The target is a cyclic nucleotide-binding domain-containing protein from Gammaproteobacteria, or possibly one domain of it. The site is a largely helical surface where aromatic and aliphatic side chains lie alongside polar and acidic ones.

Target sequence: MSNAFRSLLDNPDFKSQVKYRVKRIKAGEKILKQGVKHHYLYFILEGTVRVSIQGKKRVRPGIADLDSDNIFGEFALFDDFPASADVVSLTESKLIEIDTSSLQTFMNAHPKIGYNLLLYIMSALIHRLQHADKCIVNLYAWGIEAHQIDKYLDE

The starting design, a helical minibinder of 77 residues: GREEELSPSTSRFLRRFLELVKKYFGAPRSRRPEVYERYAPRMSPEAARLARFFLRFFAKNPQARRNFVELMEAELQ

Predicted complex (target, then binder):
């Protein structure tokens, strides 16, 4: 199972049950703005996007570039998070924009597919944590530090 | 195969996380912070925060939690 999201594009149930759009993005176009609420997960078909997080003071901003077969915006699938980072396309890009509510409904209706998608997301996030030069950058990209995740567990 | 797609460190996290999920949601709600605090030192601070994030998702999505436990146990056993 090398990429569970790419396999979805050939799944007739996904195509009929999930709200998604193919979007073509110009180089330099902002896709997500840090702090702005959104309801989409994005999968990169072609091109490269830059994820960047503004620090509080004169701390150097966190930057990561993502190319094809990567996802971003995935926190919207799990909670009502505002975007944890700015996301800007560095190239002309082709993305799949997926509505997270309909994706979640689809995942519940198709437990094996849902498990594989969840495992893919968890594995990607773990890998980003473990291989980043700065773990703080990855945590900001995930929005965990900015939203004080400890508060969510107390609810 | 599939085993080669997961790094040893990713597999280690998922095994620990599966154990945490089972113990956390098997405990009364009032005792869950204690369960988490017992497991958190077994992970890096960043991994522990990620685990806490997924626990919140499973609290809100019990069907996804049950599916994860069932299928992950089958895959790891």
């Amino acid at each position: 199972m090398s990429n569970a999201f790419r396999s979805l594009l050939d799944n007739p149930d996904f195509k009929s049950q999930v709200k998604y759009r193919v979007k073509r993005i110009k180089a330099g176009e902002k896709i997500l703005k840090q702090g702005v609420k959104h309801h989409y997960l994005y999968f990169i078909l072609e091109g490269t996007v830059r994820v960047s997080i503004q620090g509080k003071k004169r701390v150097r901003p966190g930057i990561a570039d993502l190319d094809s077969d990567n996802i971003f915006g995935e926190f919207a699938l799990f909670d009502d998070f505002p975007a944890s980072a700015d996301v800007v396309s560095l190239t002309e890009s082709k993305l799949i924009e997926i509505d997270t509510s309909s994706l979640q409904t689809f995942m519940n209706a198709h437990p094996k597919i849902g498990y594989n998608l969840l495992l893919y997301i968890m594995s990607a996030l773990i890998h980003r944590l473990q291989h980043a030069d700065k773990c703080i950058v990855n945590l900001y990209a995930w929005g965990i530090e900015a939203h004080q995740i400890d508060k969510y567990l107390d609810e | 195969g599939r085993e080669e797609e997961l790094s040893p460190s990713t597999s280690r996290f998922l095994r620990r996380f599966l154990e945490l999920v089972k113990k956390y949601f098997g405990a009364p709600r009032s005792r869950r912070p204690e369960v988490y605090e017992r497991y958190a030192p077994r992970m890096s601070p960043e991994a522990a925060r990620l685990a806490r994030f997924f626990l919140r998702f499973f609290a809100k999505n019990p069907q996804a939690r049950r599916n994860f436990v069932e299928l992950m146990e089958a895959e790891l056993q």

The effects on binding are computational predictions from modeled structures, and none has been measured experimentally. Each edit changes the binder, and each design is compared with the current lead, initially the starting design.

What happens when Arg49Gln and Phe53His enter helix 3 together? The pair is disfavored by the calculation. Gln49 loses arginine's salt bridge to target Glu145, and His53 keeps target Phe75 and Phe81 but trades Phe78 and Ile149 for Ile144. Either the lost charge or a more polar ring among hydrophobic neighbors could be responsible, and neither edit is kept.

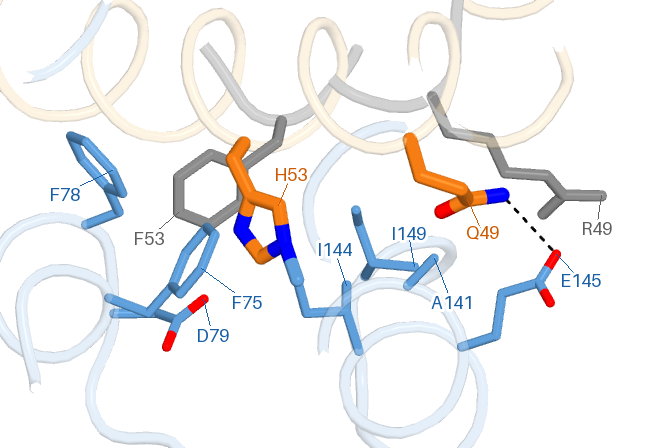
Arg49Gln and Phe53His near target Phe75, Phe78 and Glu145, with old side chains gray, new ones orange and target residues blue. These views use one predicted model apiece and draw its polar contacts as dashes; the text goes by what most predictions agree on, which may be fewer bonds.

How does Glu5Phe, in the opening loop, fare with Glu75Met in helix 4? This design is expected to reduce affinity greatly and is dropped. Binder Glu5 only grazes the target's N-terminus, whereas Glu75 hydrogen-bonds to target Tyr115, a role that suits methionine poorly. That loss may matter, but the variant cannot be placed reliably on the target, and the two effects cannot be separated.

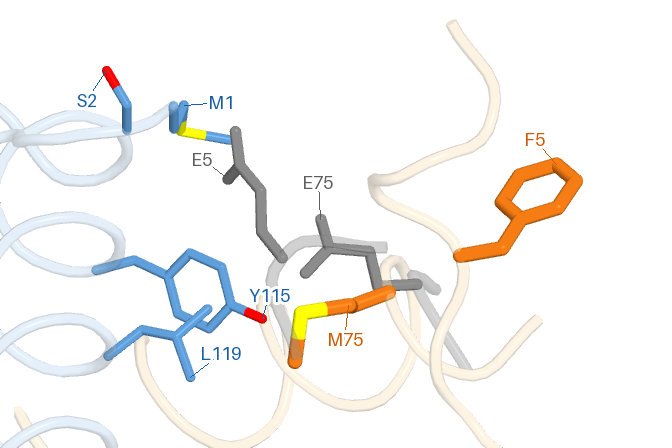
Glu5Phe and Glu75Met, overlaid on the earlier pose, with target Met1, Ser2, Tyr115 and Leu119.

What does Phe58Gln do in helix 3? It is predicted to be strongly deleterious. Phenylalanine rests against target Leu118, which glutamine hardly reaches. A polar amide probably pays a price for giving up water in these oily surroundings, and the current lead stands.

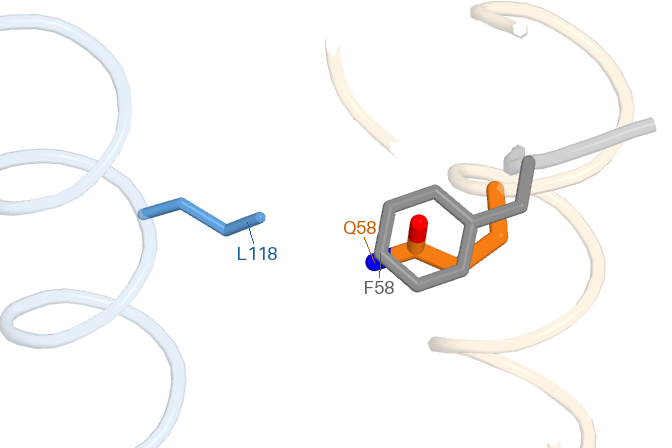
Phe58Gln beside target Leu118.

And Phe54Val, one turn earlier? The calculation strongly disfavors it, so phenylalanine stays. The ring nestles among target Phe78, Met122 and Leu125, while the valine variant has no trustworthy modeled position. Valine is also hydrophobic, but is probably too short to fill that space.

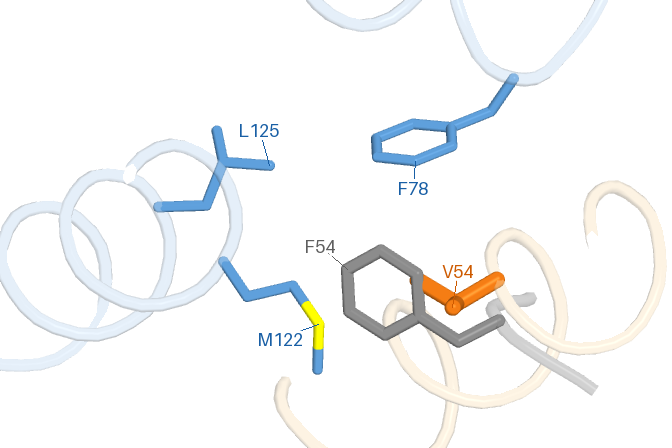
Phe54Val with target Phe78, Met122 and Leu125.

What comes of Ala64Met in helix 4? It is expected to enhance affinity, and this design becomes the current lead. Alanine merely brushes target Asn108, whereas methionine lies against Gln104, Met107 and Asn108. The neighboring binder Gln63 also gains a hydrogen bond to the backbone of target Asn108. A long, flexible side chain seems to fill room that a methyl group leaves empty.

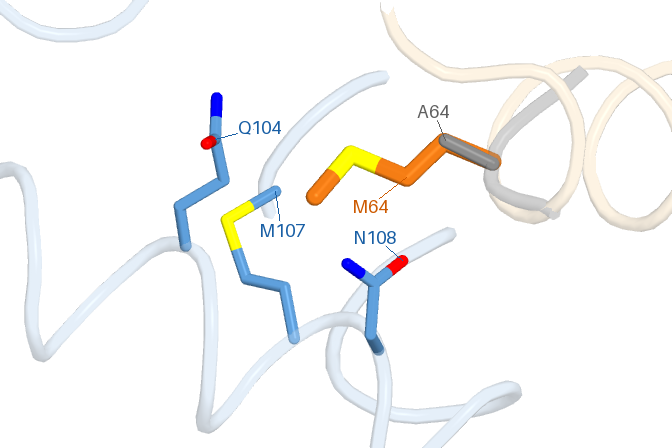
Ala64Met with target Gln104, Met107 and Asn108.

How does helix 1 respond to Ser9Pro? The edit is predicted to be neutral and is not kept. Serine hydrogen-bonds to target Gln130 through both backbone and side chain. Proline can donate no hydrogen bond but sits against the same residue, which may offset the loss.

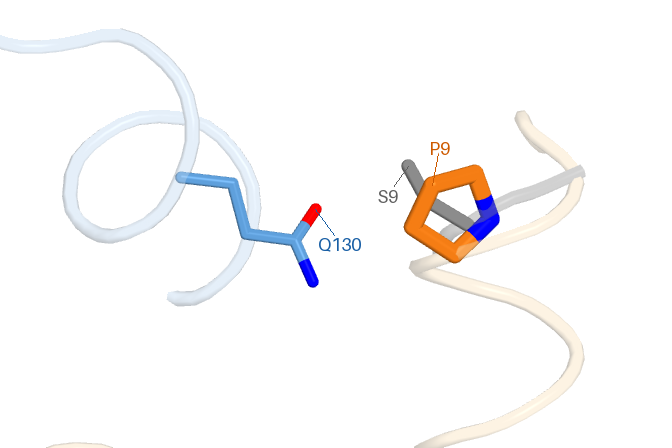
Ser9Pro beside target Gln130.

What about shortening a loop side chain with Glu5Asp? Predicted affinity is essentially unchanged, so glutamate remains. Neither acid makes a lasting contact with the target, which suggests that the difference in reach matters little.

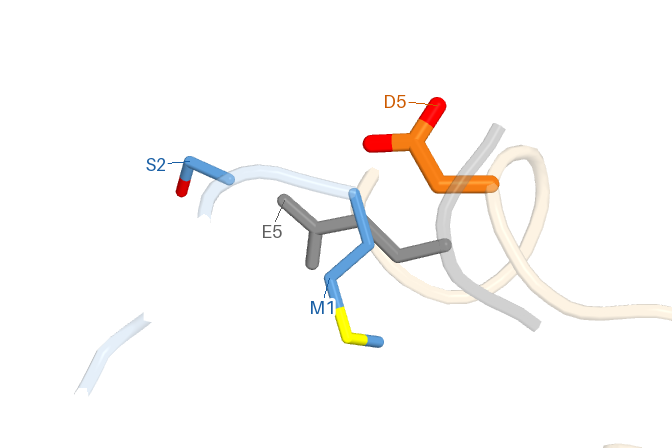
Glu5Asp near target Met1 and Ser2.

What if Glu5Gln removes the charge instead? The calculation has no real preference, and the current lead stays. Glutamine likewise finds no steady partner on the target, so the negative charge appears dispensable here.

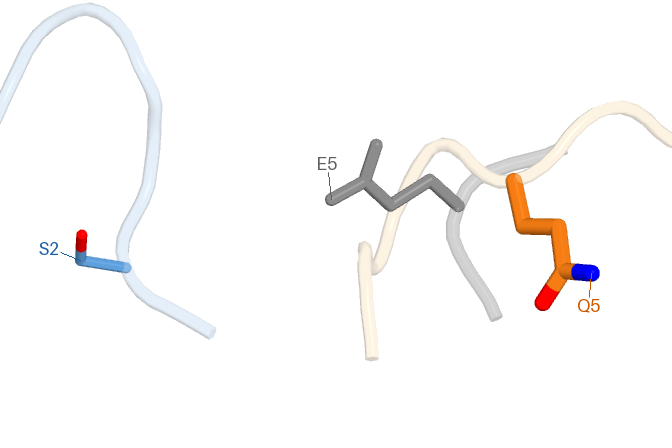
Glu5Gln near target Ser2.

How does Phe58Met fare in helix 3? It is predicted to be neutral and is not adopted. The ring's packing against target Leu118 gives way to glancing contact with Leu118 and Met122, while binder Phe54 picks up target Ile126 and binder Phe68 picks up target Leu118. Glutamine also makes only light contact here yet fares far worse, so hydrophobic character seems to matter more than the ring itself.

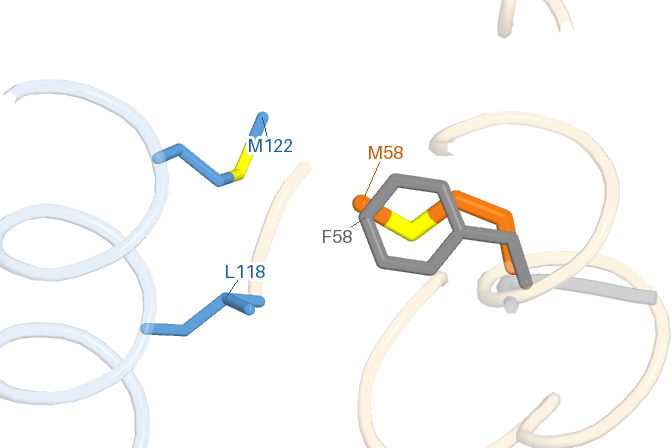
Phe58Met with target Leu118 and Met122.

What follows from Phe53Val in helix 3 combined with Met72Ala in helix 4? The pair is favored by the calculation and joins Ala64Met in the current lead. Val53 holds on to target Phe75 and Phe78 but gives up Phe81 and Ile149, and Ala72 still meets target Tyr115. Elsewhere, binder Tyr24 reaches target Leu153, while some packing against target Ile126 and Asn108 disappears. Smaller side chains may let the helices settle differently, but the contacts do not clearly explain the gain, and neither edit can be credited alone.

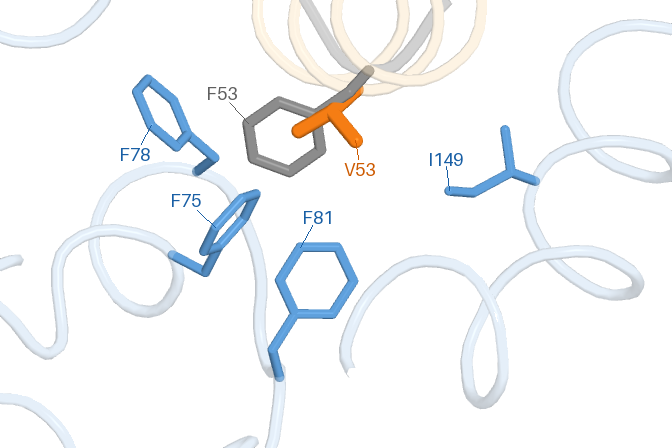
Phe53Val with target Phe75, Phe78, Phe81 and Ile149.

What happens when Ser9Pro comes with Lys60Arg in helix 3? Affinity is expected to stay about level, and both are left out. Proline again exchanges hydrogen bonding for packing at target Gln130. Arginine, positive like lysine, preserves the salt bridge to target Asp79.

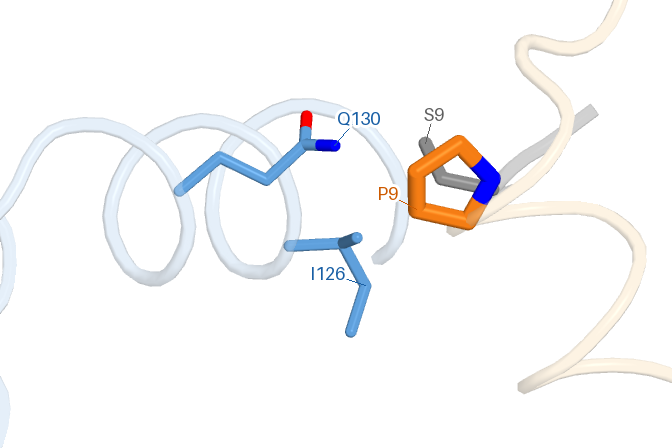
Ser9Pro with target Ile126 and Gln130.

And if Lys60Arg is paired with the loop edit Glu4Val? The predicted effect is neutral, leaving the current lead in place. Unlike glutamate, which has no steady partner, Val4 lies against target Leu119 and Tyr120. However, Arg60 now only skims target Asp79, and binder Leu14 shifts from target Leu119 to Met122 and Ile126. The gains and losses may cancel.

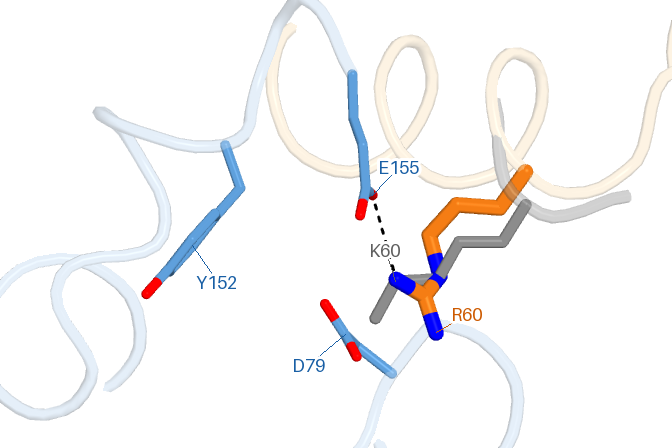
Lys60Arg with target Asp79, Tyr152 and Glu155.

What do Ser11Arg in helix 1 and Glu75His in helix 4 do together? The calculation neither favors nor disfavors them, and they are not retained. Position 11 forms no stable target contact with either side chain. His75 reproduces glutamate's hydrogen bond and packing with target Tyr115, suggesting that a polar partner serves here without a negative charge.

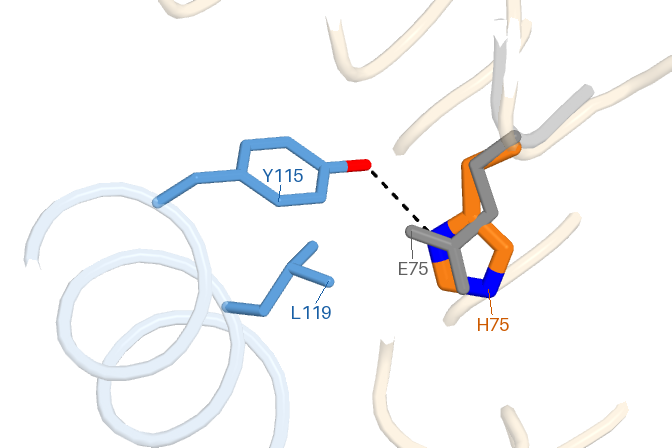
Glu75His with target Tyr115 and Leu119.

How do the adjacent helix 3 edits Arg56Tyr and Phe57Leu turn out? They are expected to leave affinity much as it is, so the current lead continues. Tyr56 replaces the salt bridge to target Asp79 with a hydrogen bond and lays its ring against target Phe78, Phe81, Ile149 and Tyr152. Leu57 maintains phenylalanine's contact with target Phe78. The added packing may only repay the loss of a charge pair and a larger side chain at 57.

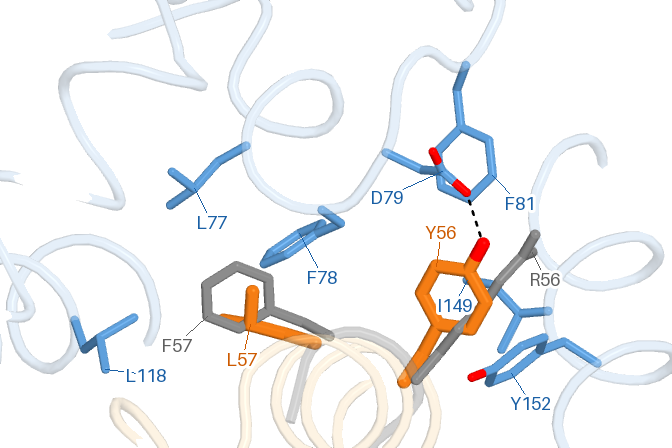
Arg56Tyr and Phe57Leu with target Phe78, Asp79, Phe81, Ile149 and Tyr152.

What is the effect of Glu46Asp, earlier in helix 3? It is predicted to be neutral and is passed over. Both acids lean on target Leu129, so the extra methylene of glutamate seems unnecessary for that contact.

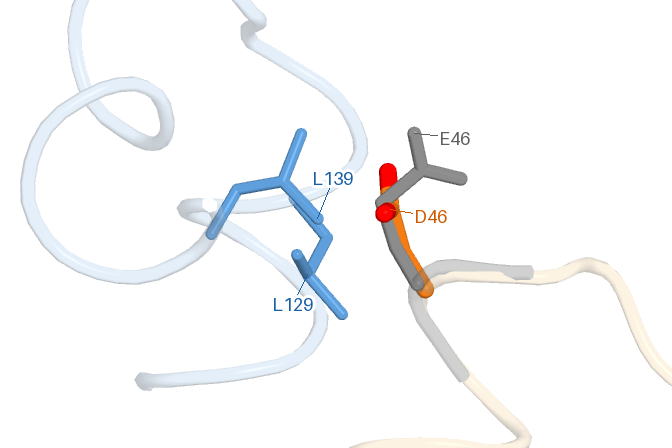
Glu46Asp with target Leu129 and Leu139.

What about Phe57Lys in helix 3 with Asn67Leu in helix 4? A large reduction in affinity is expected, and the pair is discarded. Position 57 still touches target Phe78 and position 67 still touches target Pro111, so the contacts alone offer no explanation. Since leucine is tolerated at 57 in another pairing, burying lysine's charge is a plausible cause, though Asn67Leu may contribute.

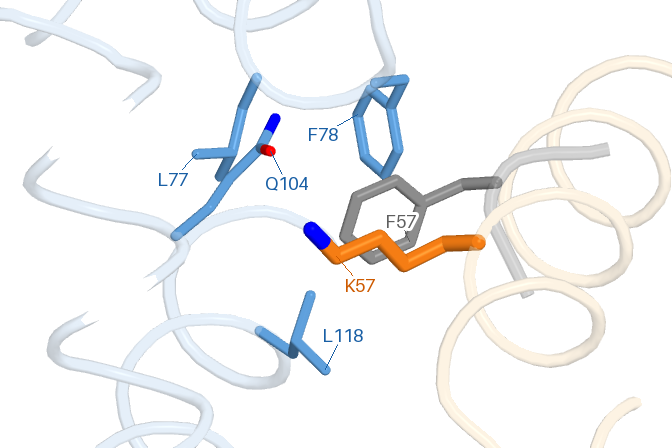
Phe57Lys with target Leu77, Phe78, Gln104 and Leu118.

How does Glu75His behave alongside Pro33Ala in helix 2? The calculation is indifferent, and neither edit is carried forward. Proline and alanine both just graze target Asp154, while histidine again keeps the hydrogen bond and packing with target Tyr115.

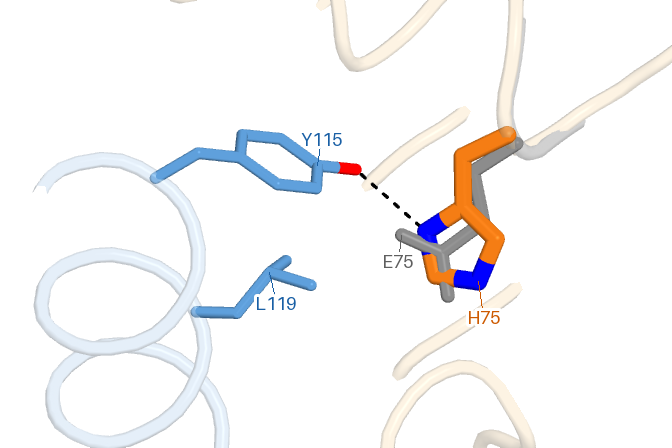
Glu75His beside target Tyr115 and Leu119.

What does Glu4Val do on its own? It is predicted to be neutral, so glutamate stays. Valine gives this loop position new contacts with target Asn116, Leu119 and Tyr120, but binder Leu14 again leaves target Leu119 for Met122 and Ile126. The packing may be redistributed more than improved.

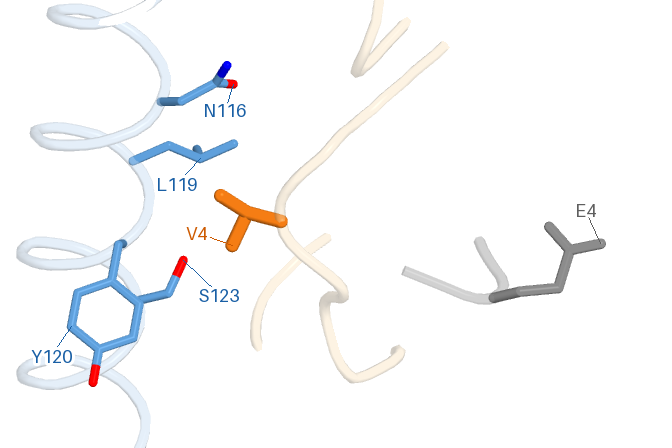
Glu4Val, with the old binder overlaid on the new pose, near target Asn116, Leu119 and Tyr120.

The best design overall carries Phe53Val, Ala64Met and Met72Ala. The calculation strongly favors it over the start, and its interface is modeled with confidence.

Final sequence: GREEELSPSTSRFLRRFLELVKKYFGAPRSRRPEVYERYAPRMSPEAARLARVFLRFFAKNPQMRRNFVELAEAELQ

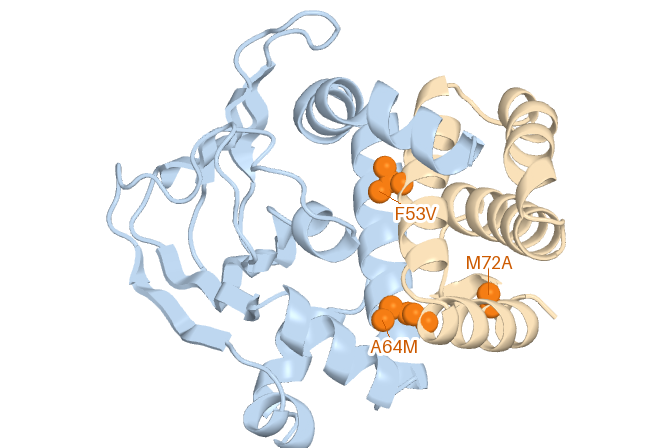
The whole final complex, with the target pale blue, the binder pale orange and side chains that differ from the start as orange spheres.

Against this target, the predictions favor a hydrophobic face on binder helix 3, with a large side chain such as Phe54 against target Phe78 and Met122, and nonpolar residues at 57 and 58 against target Phe78 and Leu118. They also favor the reach of methionine at binder position 64, toward target Gln104 and Met107. Bulk is not preferred everywhere, since the smaller Val53 and Ala72 are predicted to be beneficial as a pair. Binder Phe13, Leu14, Phe17, Phe68 and Leu71 extend the modeled hydrophobic surface, although no edit tests them.

Around that center, the favored designs offer target Asp79 positive partners at binder positions 56 and 60, and target Tyr115 a hydrogen-bonding partner at 75, where glutamate and histidine appear equally suitable. The predictions argue against shrinking binder Phe54 to valine or putting a polar amide at 58. Less certainly, because these edits come in pairs, they also discourage Phe57Lys with Asn67Leu, Arg49Gln with Phe53His, and Glu5Phe with Glu75Met.